Antibody substitutions against a Bacillales carrier domain-containing protein

The target was a carrier domain-containing protein from Bacillales; the sequence shown may be one domain of it. Carrier domains typically hold tethered intermediates while partner enzymes work on them. The binder was an antibody Fv, one heavy-chain and one light-chain variable domain. Every structure and every binding effect described here was computed, not measured.

Target sequence: MNKEKMIELVKVAINDVLNDEDKTITDSTKLFEDLDLDSTSIIELLMALEDNIPELSIDPEDLRAEHFESVNTLADYALNHMGEKVY

Starting design: VH: EVQLVQSGAEVKKPGASVKVSCKASGYTSTNDYFYWVRQAPGQGLEWIGEINSSNDKTNFNEKFKSRATLTVDTSTSTAYLELSSLRSEDTAVYYCARGAWFGYWGQGTLVTVSS VL: DIQMTQSPSSLSASVGDRVTITCKASQNVFFFLAWFQQKPGKAPKGLIYSANKLQSGVPSRFSGSGSGTDFTLTISSLQPEDFATYYCQQLLSLPYTFGQGTKVEIK

Modelled complex:
Amino acid sequence: MNKEKMIELVKVAINDVLNDEDKTITDSTKLFEDLDLDSTSIIELLMALEDNIPELSIDPEDLRAEHFESVNTLADYALNHMGEKVY
Amino acid sequence: EVQLVQSGAEVKKPGASVKVSCKASGYTSTNDYFYWVRQAPGQGLEWIGEINSSNDKTNFNEKFKSRATLTVDTSTSTAYLELSSLRSEDTAVYYCARGAWFGYWGQGTLVTVSS
Amino acid sequence: DIQMTQSPSSLSASVGDRVTITCKASQNVFFFLAWFQQKPGKAPKGLIYSANKLQSGVPSRFSGSGSGTDFTLTISSLQPEDFATYYCQQLLSLPYTFGQGTKVEIK
């Protein structure tokens, strides 16, 4: 798994949550500012990431808001959590 | 067991500097930050700033940015807060914390600034 | 800066009472909110993270709810060891601000 592939998987997960065919999503898209996500949508995004990305295990105890700053930073978070235990 | 052990109490005069240490042991989370928080007597909690132990990146509460210096010694797992140009209103207990949600706290270091 | 306002500032309750403490953020913090307990002379202790998740080792009588701007900490049956001051903290944006605290005292 490399950064470029992870970015594409993050975009797929975002599209699964948003269902907005006209929205352009790039690696620099800001999740809070550009996508109008709410708390429920962010939780759904995390669930979609785990469903779509093999061996990704999200631990809520190590999540920080900075991980959701952009598509790029969320992809970095996901790459760093490949193969971790599910809680 | 995660432990954060801080240096002992300090008494300082106005205009001096203080350096507080925080030694971490048993910490295994992927979050590399040390956080600093203070509490004046009878008052609430105030976030001072943070340092990432893997790359030394710092962020500060703007209130302290001109007077606070954060460092970390990775060989000893020890973080340091230095606060300069002390005033009487800097009298407080200074805490270090770790974990993305501030789940682990040091015992606190009382810094008293008096004439 | 995001301002965190707790209510009430203090309360008196009896052992066994249900206690609720609220925390209001001046802007949306999503679920980036934690709750802490502090006893006199002691460091704060984490209770709740991510708005509603119980920290390890914390009794199940503690719970958190809410998202966005309005959050609640509930103690379902107050115990003698629960006398403390409780703080909320937002962890969305710098500086990570705390509420002013709520002191819980026994009648």

Residues are numbered sequentially along each chain, so antibody numbering schemes will not match. The site combined helical residues, including Phe32, Ser39, Ile42, Ala65, Phe68 and Glu69, with a loop running from Asp59 to Arg64. It was therefore greasy in places and charged in others. In the starting model, light-chain Phe30, Phe31 and Phe32 covered the greasy part. Heavy-chain Tyr35 hydrogen-bonded to target Arg64, and heavy-chain Glu50 formed a salt bridge with it. Heavy-chain Trp101 reached the backbone of the target's loop.

1. The first trial took light-chain Phe32 to Tyr. I'd call Phe32 to Tyr a clear loser for binding the target, by prediction, and the starting design remained the parent. Phe32, in CDR-L1, had sat against target Phe32, Arg64, Ala65 and Phe68. With Tyr, the model gave no dependable placement, so there were no new contacts to read. Perhaps the added hydroxyl suited this mostly apolar pocket poorly.

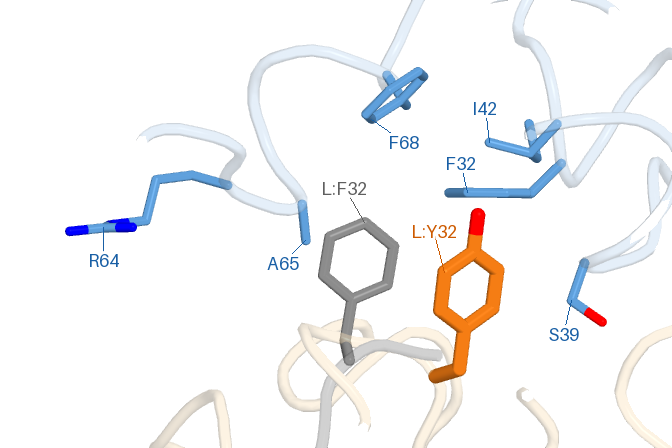
Light-chain Phe32 to Tyr, with the old side chain in gray, the new one in orange and target residues Phe32, Ser39, Ile42, Arg64, Ala65 and Phe68 in blue. Dashes in these pictures mark polar contacts in a single prediction; the description keeps to bonds found in a majority of the models.

2. Trial 2 paired two light-chain substitutions, Phe30 to Trp and Tyr49 to Arg. With the pair, the predicted affinity of the binder for the target fell, and the parent was kept. Phe30 had touched target Phe32, Asp38 and Ile42; Trp30 lay on Pro60 and Leu63 instead, in a different pose. Arg49 left Pro60 and Glu61 for Phe32 and a salt bridge with Glu33. That new charge pairing probably didn't repay the lost arrangement, though the two effects can't be separated.

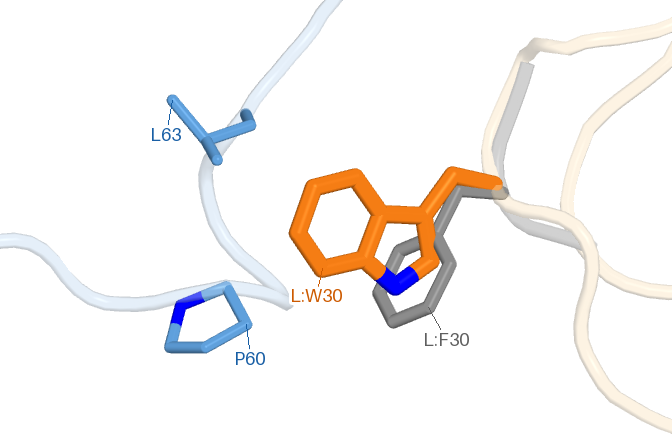
Light-chain Phe30 to Trp, with the old binder laid onto the new pose and target residues Pro60 and Leu63 drawn.

3. Trial 3 returned to light-chain Phe32, this time changing it to Trp. The predicted effect of Phe32 to Trp on binding was favorable, and the substitution was carried into a new parent. Trp32 kept all of Phe32's contacts, added target Ile42, and hydrogen-bonded to the backbone of Leu63. A larger aromatic side chain that can also hydrogen-bond plausibly explains the gain, even though heavy-chain Trp101 lost its hydrogen bond to the Glu61 backbone.

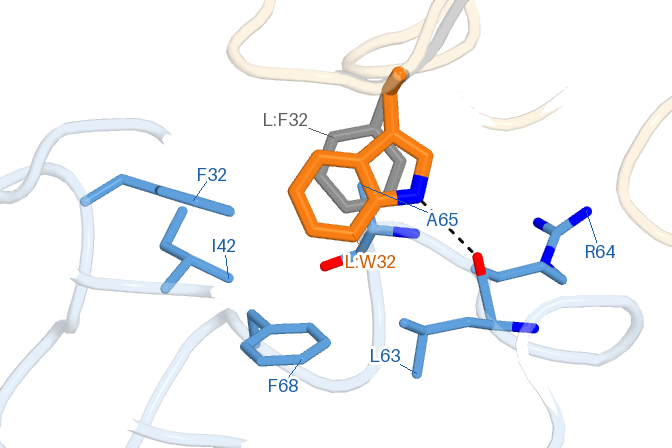
Light-chain Phe32 to Trp, with target residues Phe32, Ile42, Leu63, Arg64, Ala65 and Phe68 drawn.

4. Trial 4 combined heavy-chain Trp101 to Gln with light-chain Trp32 back to Phe. Binding to the target after this pair was reduced, tentatively, in the prediction, so the parent stood. Gln101, in CDR-H3, still hydrogen-bonded to the Pro60 backbone and added one to Leu63. Phe32, however, lost Ile42, Arg64 and the hydrogen bond to the Leu63 backbone. The smaller light-chain aromatic may be the weak point, but the trial didn't isolate it.

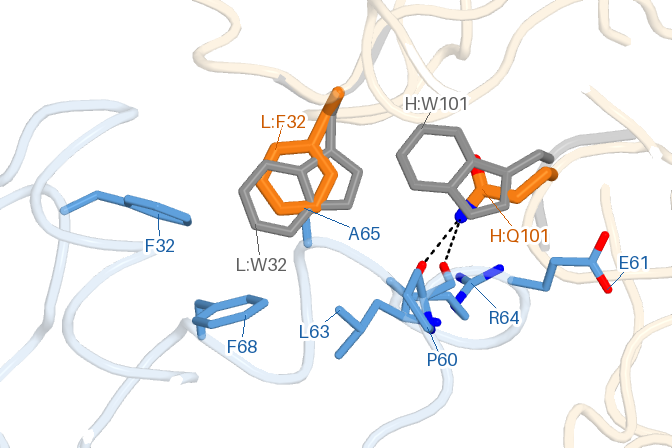
Light-chain Trp32 to Phe and heavy-chain Trp101 to Gln, with target residues Phe32, Pro60, Glu61, Leu63, Arg64, Ala65 and Phe68 drawn.

5. Trial 5 was a single substitution, heavy-chain Ala100 to Tyr. In this mutant, target binding was predicted to be greatly diminished, and the parent was unchanged. Ala100, in CDR-H3, had rested against target Asp62. Tyr100 could not be placed with any assurance, so its contacts explain nothing directly. My inference is simply size: Tyr is far bulkier than Ala.

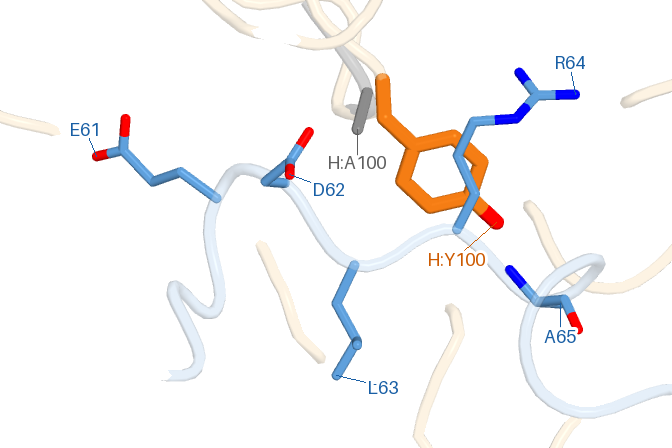
Heavy-chain Ala100 to Tyr, laid onto the earlier design's pose, with target residues Glu61, Asp62, Leu63, Arg64 and Ala65 drawn.

6. Trial 6 joined heavy-chain Asp32 to Asn with light-chain Leu92 to Arg. What the pair did, basically, was boost predicted binding, and both substitutions went into the parent. Arg92, in CDR-L3, kept Leu92's contact with target Phe32 and formed a salt bridge with Glu69. Opposite charges meeting there likely helped. Position 32 of the heavy chain had no lasting target contact before or after, yet neighboring Asn31 gained a hydrogen bond to Asp62. Credit has to be shared.

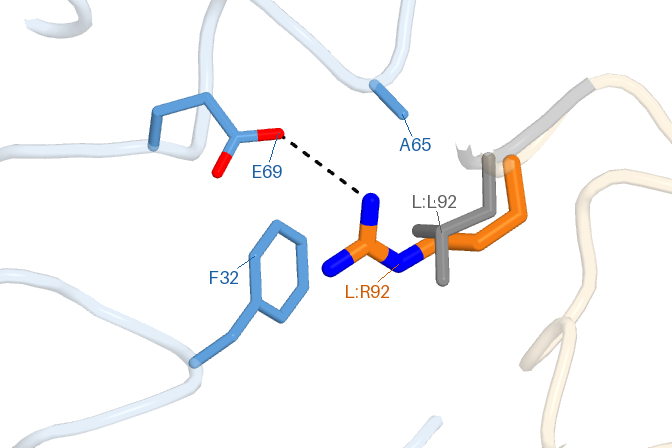
Light-chain Leu92 to Arg, with target residues Phe32, Ala65 and Glu69 drawn.

7. Trial 7 made two heavy-chain substitutions, Trp101 to Met and Tyr104 to Arg. I'd call the pair a loser for binding the target, and by a wide predicted margin; the parent held. Trp101's hydrogen bond to the Pro60 backbone vanished, and Met101 found no stable partner. Position 104 had none in either version. Met is poorly suited to replace that hydrogen bond, which may account for part of the loss. Asn31 also let go of Asp62.

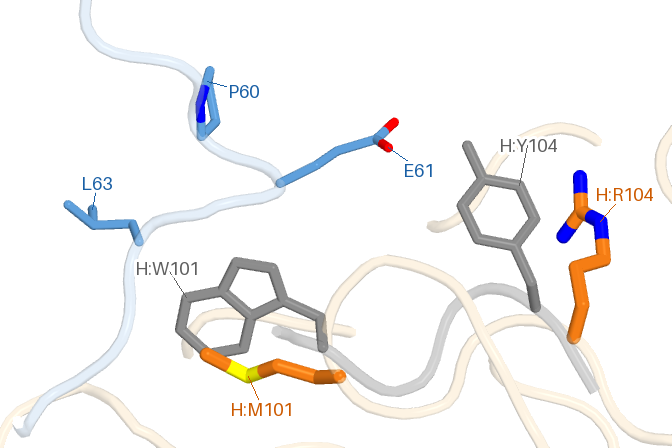
Heavy-chain Trp101 to Met and Tyr104 to Arg, with target residues Pro60, Glu61 and Leu63 drawn.

8. Trial 8 tested heavy-chain Ala100 to Trp. With Ala100 to Trp, the predicted affinity of the binder for the target fell sharply, leaving the parent in place. In the parent, Ala100 lay against Asp62 and shared a backbone-to-backbone hydrogen bond with Glu61. Trp100 had no reliable modelled position. Again, the likeliest reason is too much bulk.

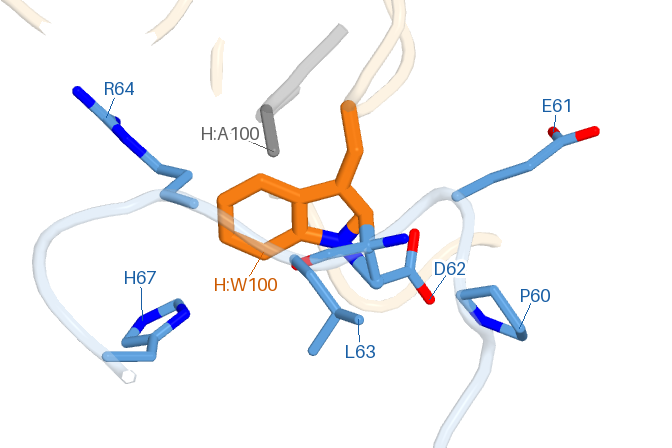
Heavy-chain Ala100 to Trp, with target residues Pro60, Glu61, Asp62, Leu63, Arg64 and His67 drawn.

9. Trial 9 put heavy-chain Gly99 to Asn together with light-chain Phe30 to Tyr. The predicted effect of the pair on binding was strongly detrimental, and the parent survived. Asn99 gained a hydrogen bond to Asp62, where Gly99 had only grazed Glu61. Tyr30 kept target Phe32 but exchanged Asp38 and Ile42 for Glu33. As the pose shifted, heavy-chain Thr30 and Asn31 lost their hydrogen bonds to Asp62, and Trp101 lost the Pro60 backbone. One new hydrogen bond probably couldn't offset three lost ones.

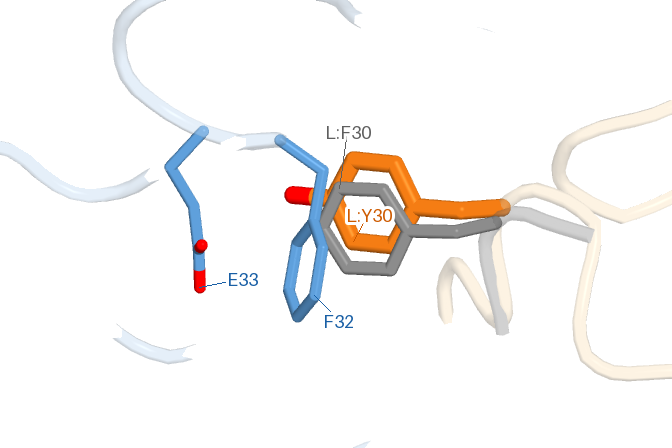
Light-chain Phe30 to Tyr, with the old binder laid onto the new pose and target residues Phe32 and Glu33 drawn.

10. Trial 10 changed two light-chain residues, Phe30 to Ile and Trp32 to Phe. Binding to the target after the pair was reduced, tentatively but by a large predicted amount, and the parent stayed. Ile30 held target Phe32 and met Ser39, but gave up Asp38 and Ile42. Phe32 lost target Phe32, Ile42 and the Leu63 backbone. Both changes trimmed aromatic surface from CDR-L1, a reasonable suspect for the drop.

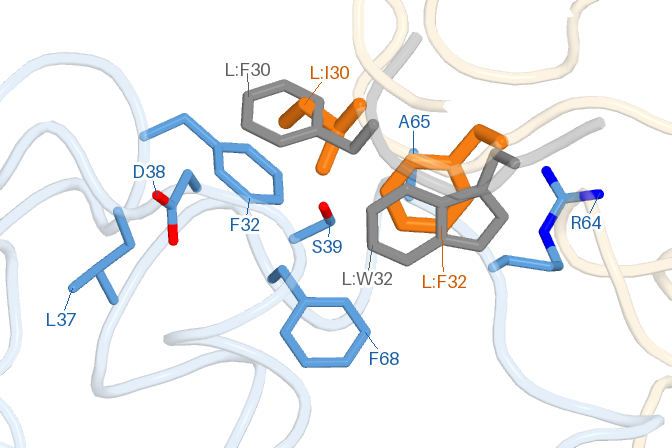
Light-chain Trp32 to Phe and Phe30 to Ile, with target residues Phe32, Leu37, Asp38, Ser39, Arg64, Ala65 and Phe68 drawn.

11. Trial 11 took heavy-chain Ala100 to Ile. In this mutant, target binding was predicted to be severely diminished, so nothing was carried forward. Ile100 had no trustworthy placement, in contrast to Ala100 beside Asp62 and Glu61. Ile is aliphatic, so aromaticity can't be the common problem at this position; size still could be.

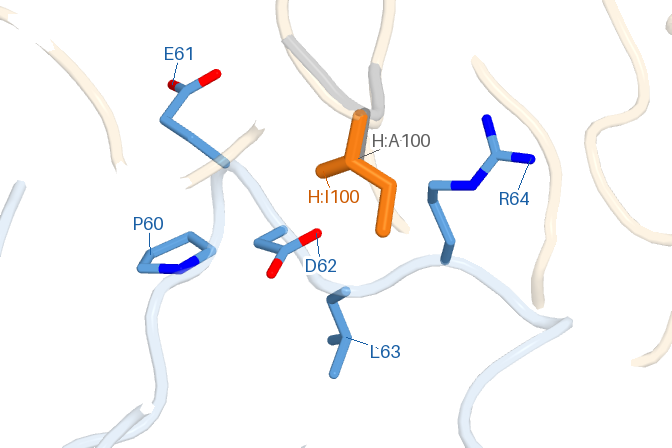
Heavy-chain Ala100 to Ile, laid onto the earlier design's pose, with target residues Pro60, Glu61, Asp62, Leu63 and Arg64 drawn.

12. Trial 12 combined heavy-chain Ala100 to Ser with light-chain Trp32 to Phe. What the pair did, basically, was leave predicted binding about as it was, and the parent was retained. Ser100 stayed against Asp62 and hydrogen-bonded to its backbone. Phe32 lost target Phe32, Ile42 and the Leu63 backbone. Ser is small and polar, so it may have fitted where larger residues had not, perhaps offsetting a cost on the light chain.

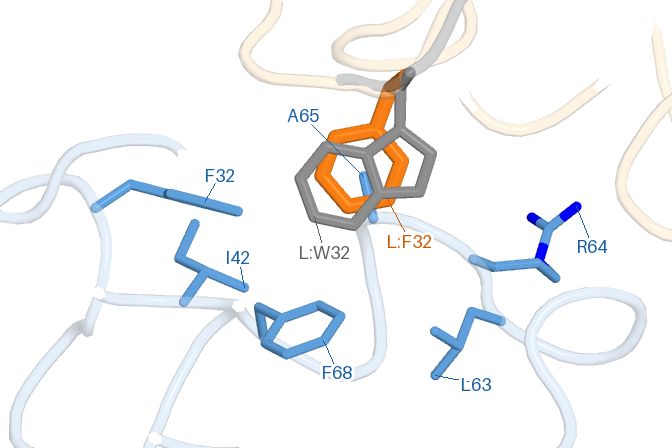
Light-chain Trp32 to Phe, with target residues Phe32, Ile42, Leu63, Arg64, Ala65 and Phe68 drawn.

13. Trial 13 made two heavy-chain CDR-H1 substitutions, Thr28 to Met and Asn31 to Lys. I'd call the pair a loser for binding the target, as predicted, and the parent remained. Position 28 had no lasting contact either way. Asn31 had hydrogen-bonded to Asp62, whereas Lys31 only brushed it, and Thr30 lost its own hydrogen bond there. Opposite charge alone apparently didn't make up for those losses.

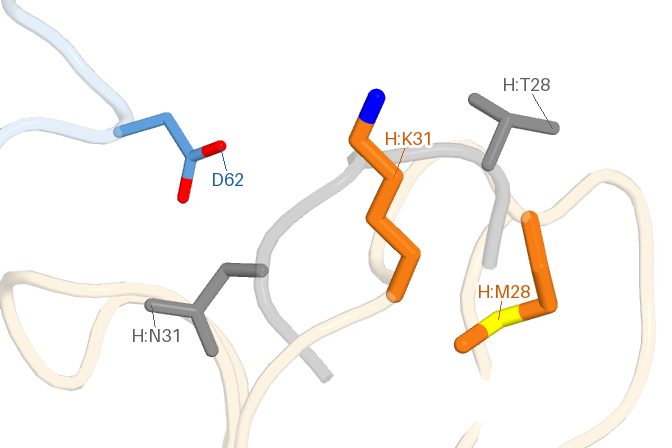
Heavy-chain Asn31 to Lys and Thr28 to Met, with the old binder laid onto the new pose and target residue Asp62 drawn.

14. Trial 14 isolated light-chain Trp32 to Phe. With Trp32 to Phe, the predicted affinity of the binder for the target fell, and the parent kept its Trp. Phe32 still met target Phe32, Arg64, Ala65 and Phe68, but lost Ile42 and the hydrogen bond to the Leu63 backbone. Phe is smaller and has no hydrogen-bonding group, which fits the result.

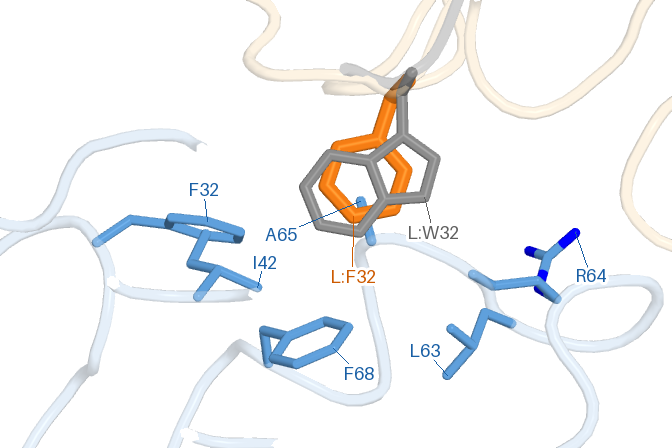
Light-chain Trp32 to Phe, with target residues Phe32, Ile42, Leu63, Arg64, Ala65 and Phe68 drawn.

15. Trial 15 changed light-chain Leu91 to Tyr. The predicted effect of Leu91 to Tyr on binding was detrimental, and the parent stood. Leu91, in CDR-L3, had only grazed Ala65; Tyr91 grazed Leu63 as well. The larger changes were on the heavy chain, where Asn31, Tyr33 and Trp101 lost hydrogen bonds to Asp62, Glu66 and the Pro60 backbone. The bulkier Tyr may have disturbed the fit, though the contacts don't show how.

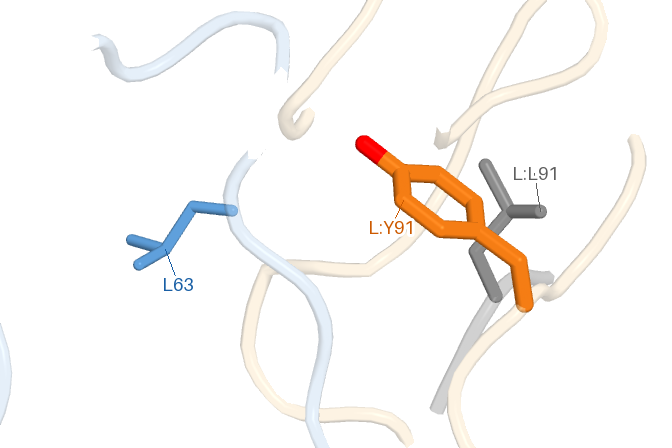
Light-chain Leu91 to Tyr, with target residue Leu63 drawn.

16. Trial 16 paired heavy-chain Tyr104 to Asn with light-chain Tyr96 to Trp. Binding to the target after the pair was reduced, tentatively, in the prediction, and the parent was not replaced. Tyr96, in CDR-L3, had hydrogen-bonded to Arg64; Trp96 merely came near it. Position 104 made no lasting contact before or after. Trp lacks Tyr's hydroxyl, a plausible part of the loss, and the same three heavy-chain hydrogen bonds disappeared as in trial 15.

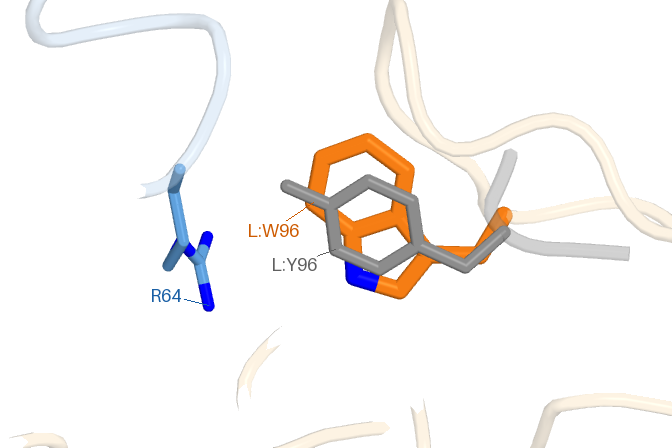
Light-chain Tyr96 to Trp, with target residue Arg64 drawn.

The best design overall was therefore the parent from trial 6, carrying light-chain Phe32 to Trp, heavy-chain Asp32 to Asn and light-chain Leu92 to Arg. It was predicted to bind far better than the start, with moderate confidence in its modelled interface.

Final design: VH: EVQLVQSGAEVKKPGASVKVSCKASGYTSTNNYFYWVRQAPGQGLEWIGEINSSNDKTNFNEKFKSRATLTVDTSTSTAYLELSSLRSEDTAVYYCARGAWFGYWGQGTLVTVSS VL: DIQMTQSPSSLSASVGDRVTITCKASQNVFFWLAWFQQKPGKAPKGLIYSANKLQSGVPSRFSGSGSGTDFTLTISSLQPEDFATYYCQQLRSLPYTFGQGTKVEIK

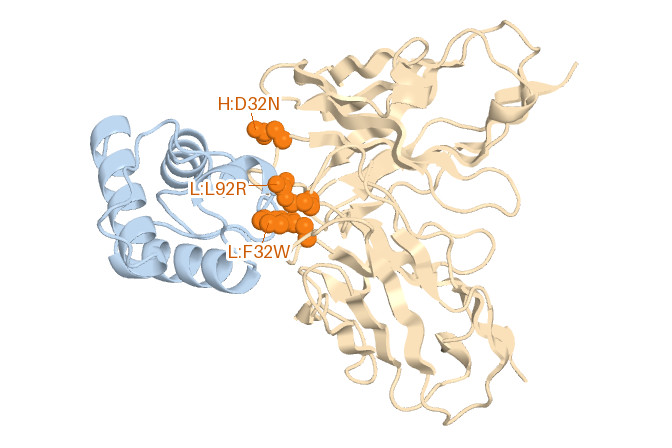
The whole final complex, with the target in pale blue, the binder in pale orange and the side chains that differ from the start as orange spheres.

So what did this target want from a binder? The predictions favored a large aromatic at light-chain position 32, where Trp surpassed Phe and Tyr failed. At light-chain position 30 they favored keeping Phe, although Trp, Tyr and Ile were each tried only alongside another substitution. Heavy-chain position 100 called for a small residue: Tyr, Trp and Ile each failed alone, while Ser was tolerated in a pair.

Around the charged residues, the modelled interface used Arg at light-chain position 92 to meet Glu69, though that gain was shared with heavy-chain Asp32 to Asn. Asn31 and Thr30 on the heavy chain served Asp62, and Lys at 31 looked like a poor exchange. For Arg64, the final model relied on heavy-chain Tyr35 and Glu50, neither of them tested, and on light-chain Tyr96. Trp101 on the heavy chain also looked worth keeping for its hydrogen bond to the loop backbone, but its replacements were never tried alone. What the predictions advised against was bulk at heavy-chain position 100, Tyr at light-chain position 91, and giving up established hydrogen bonds for a single new contact.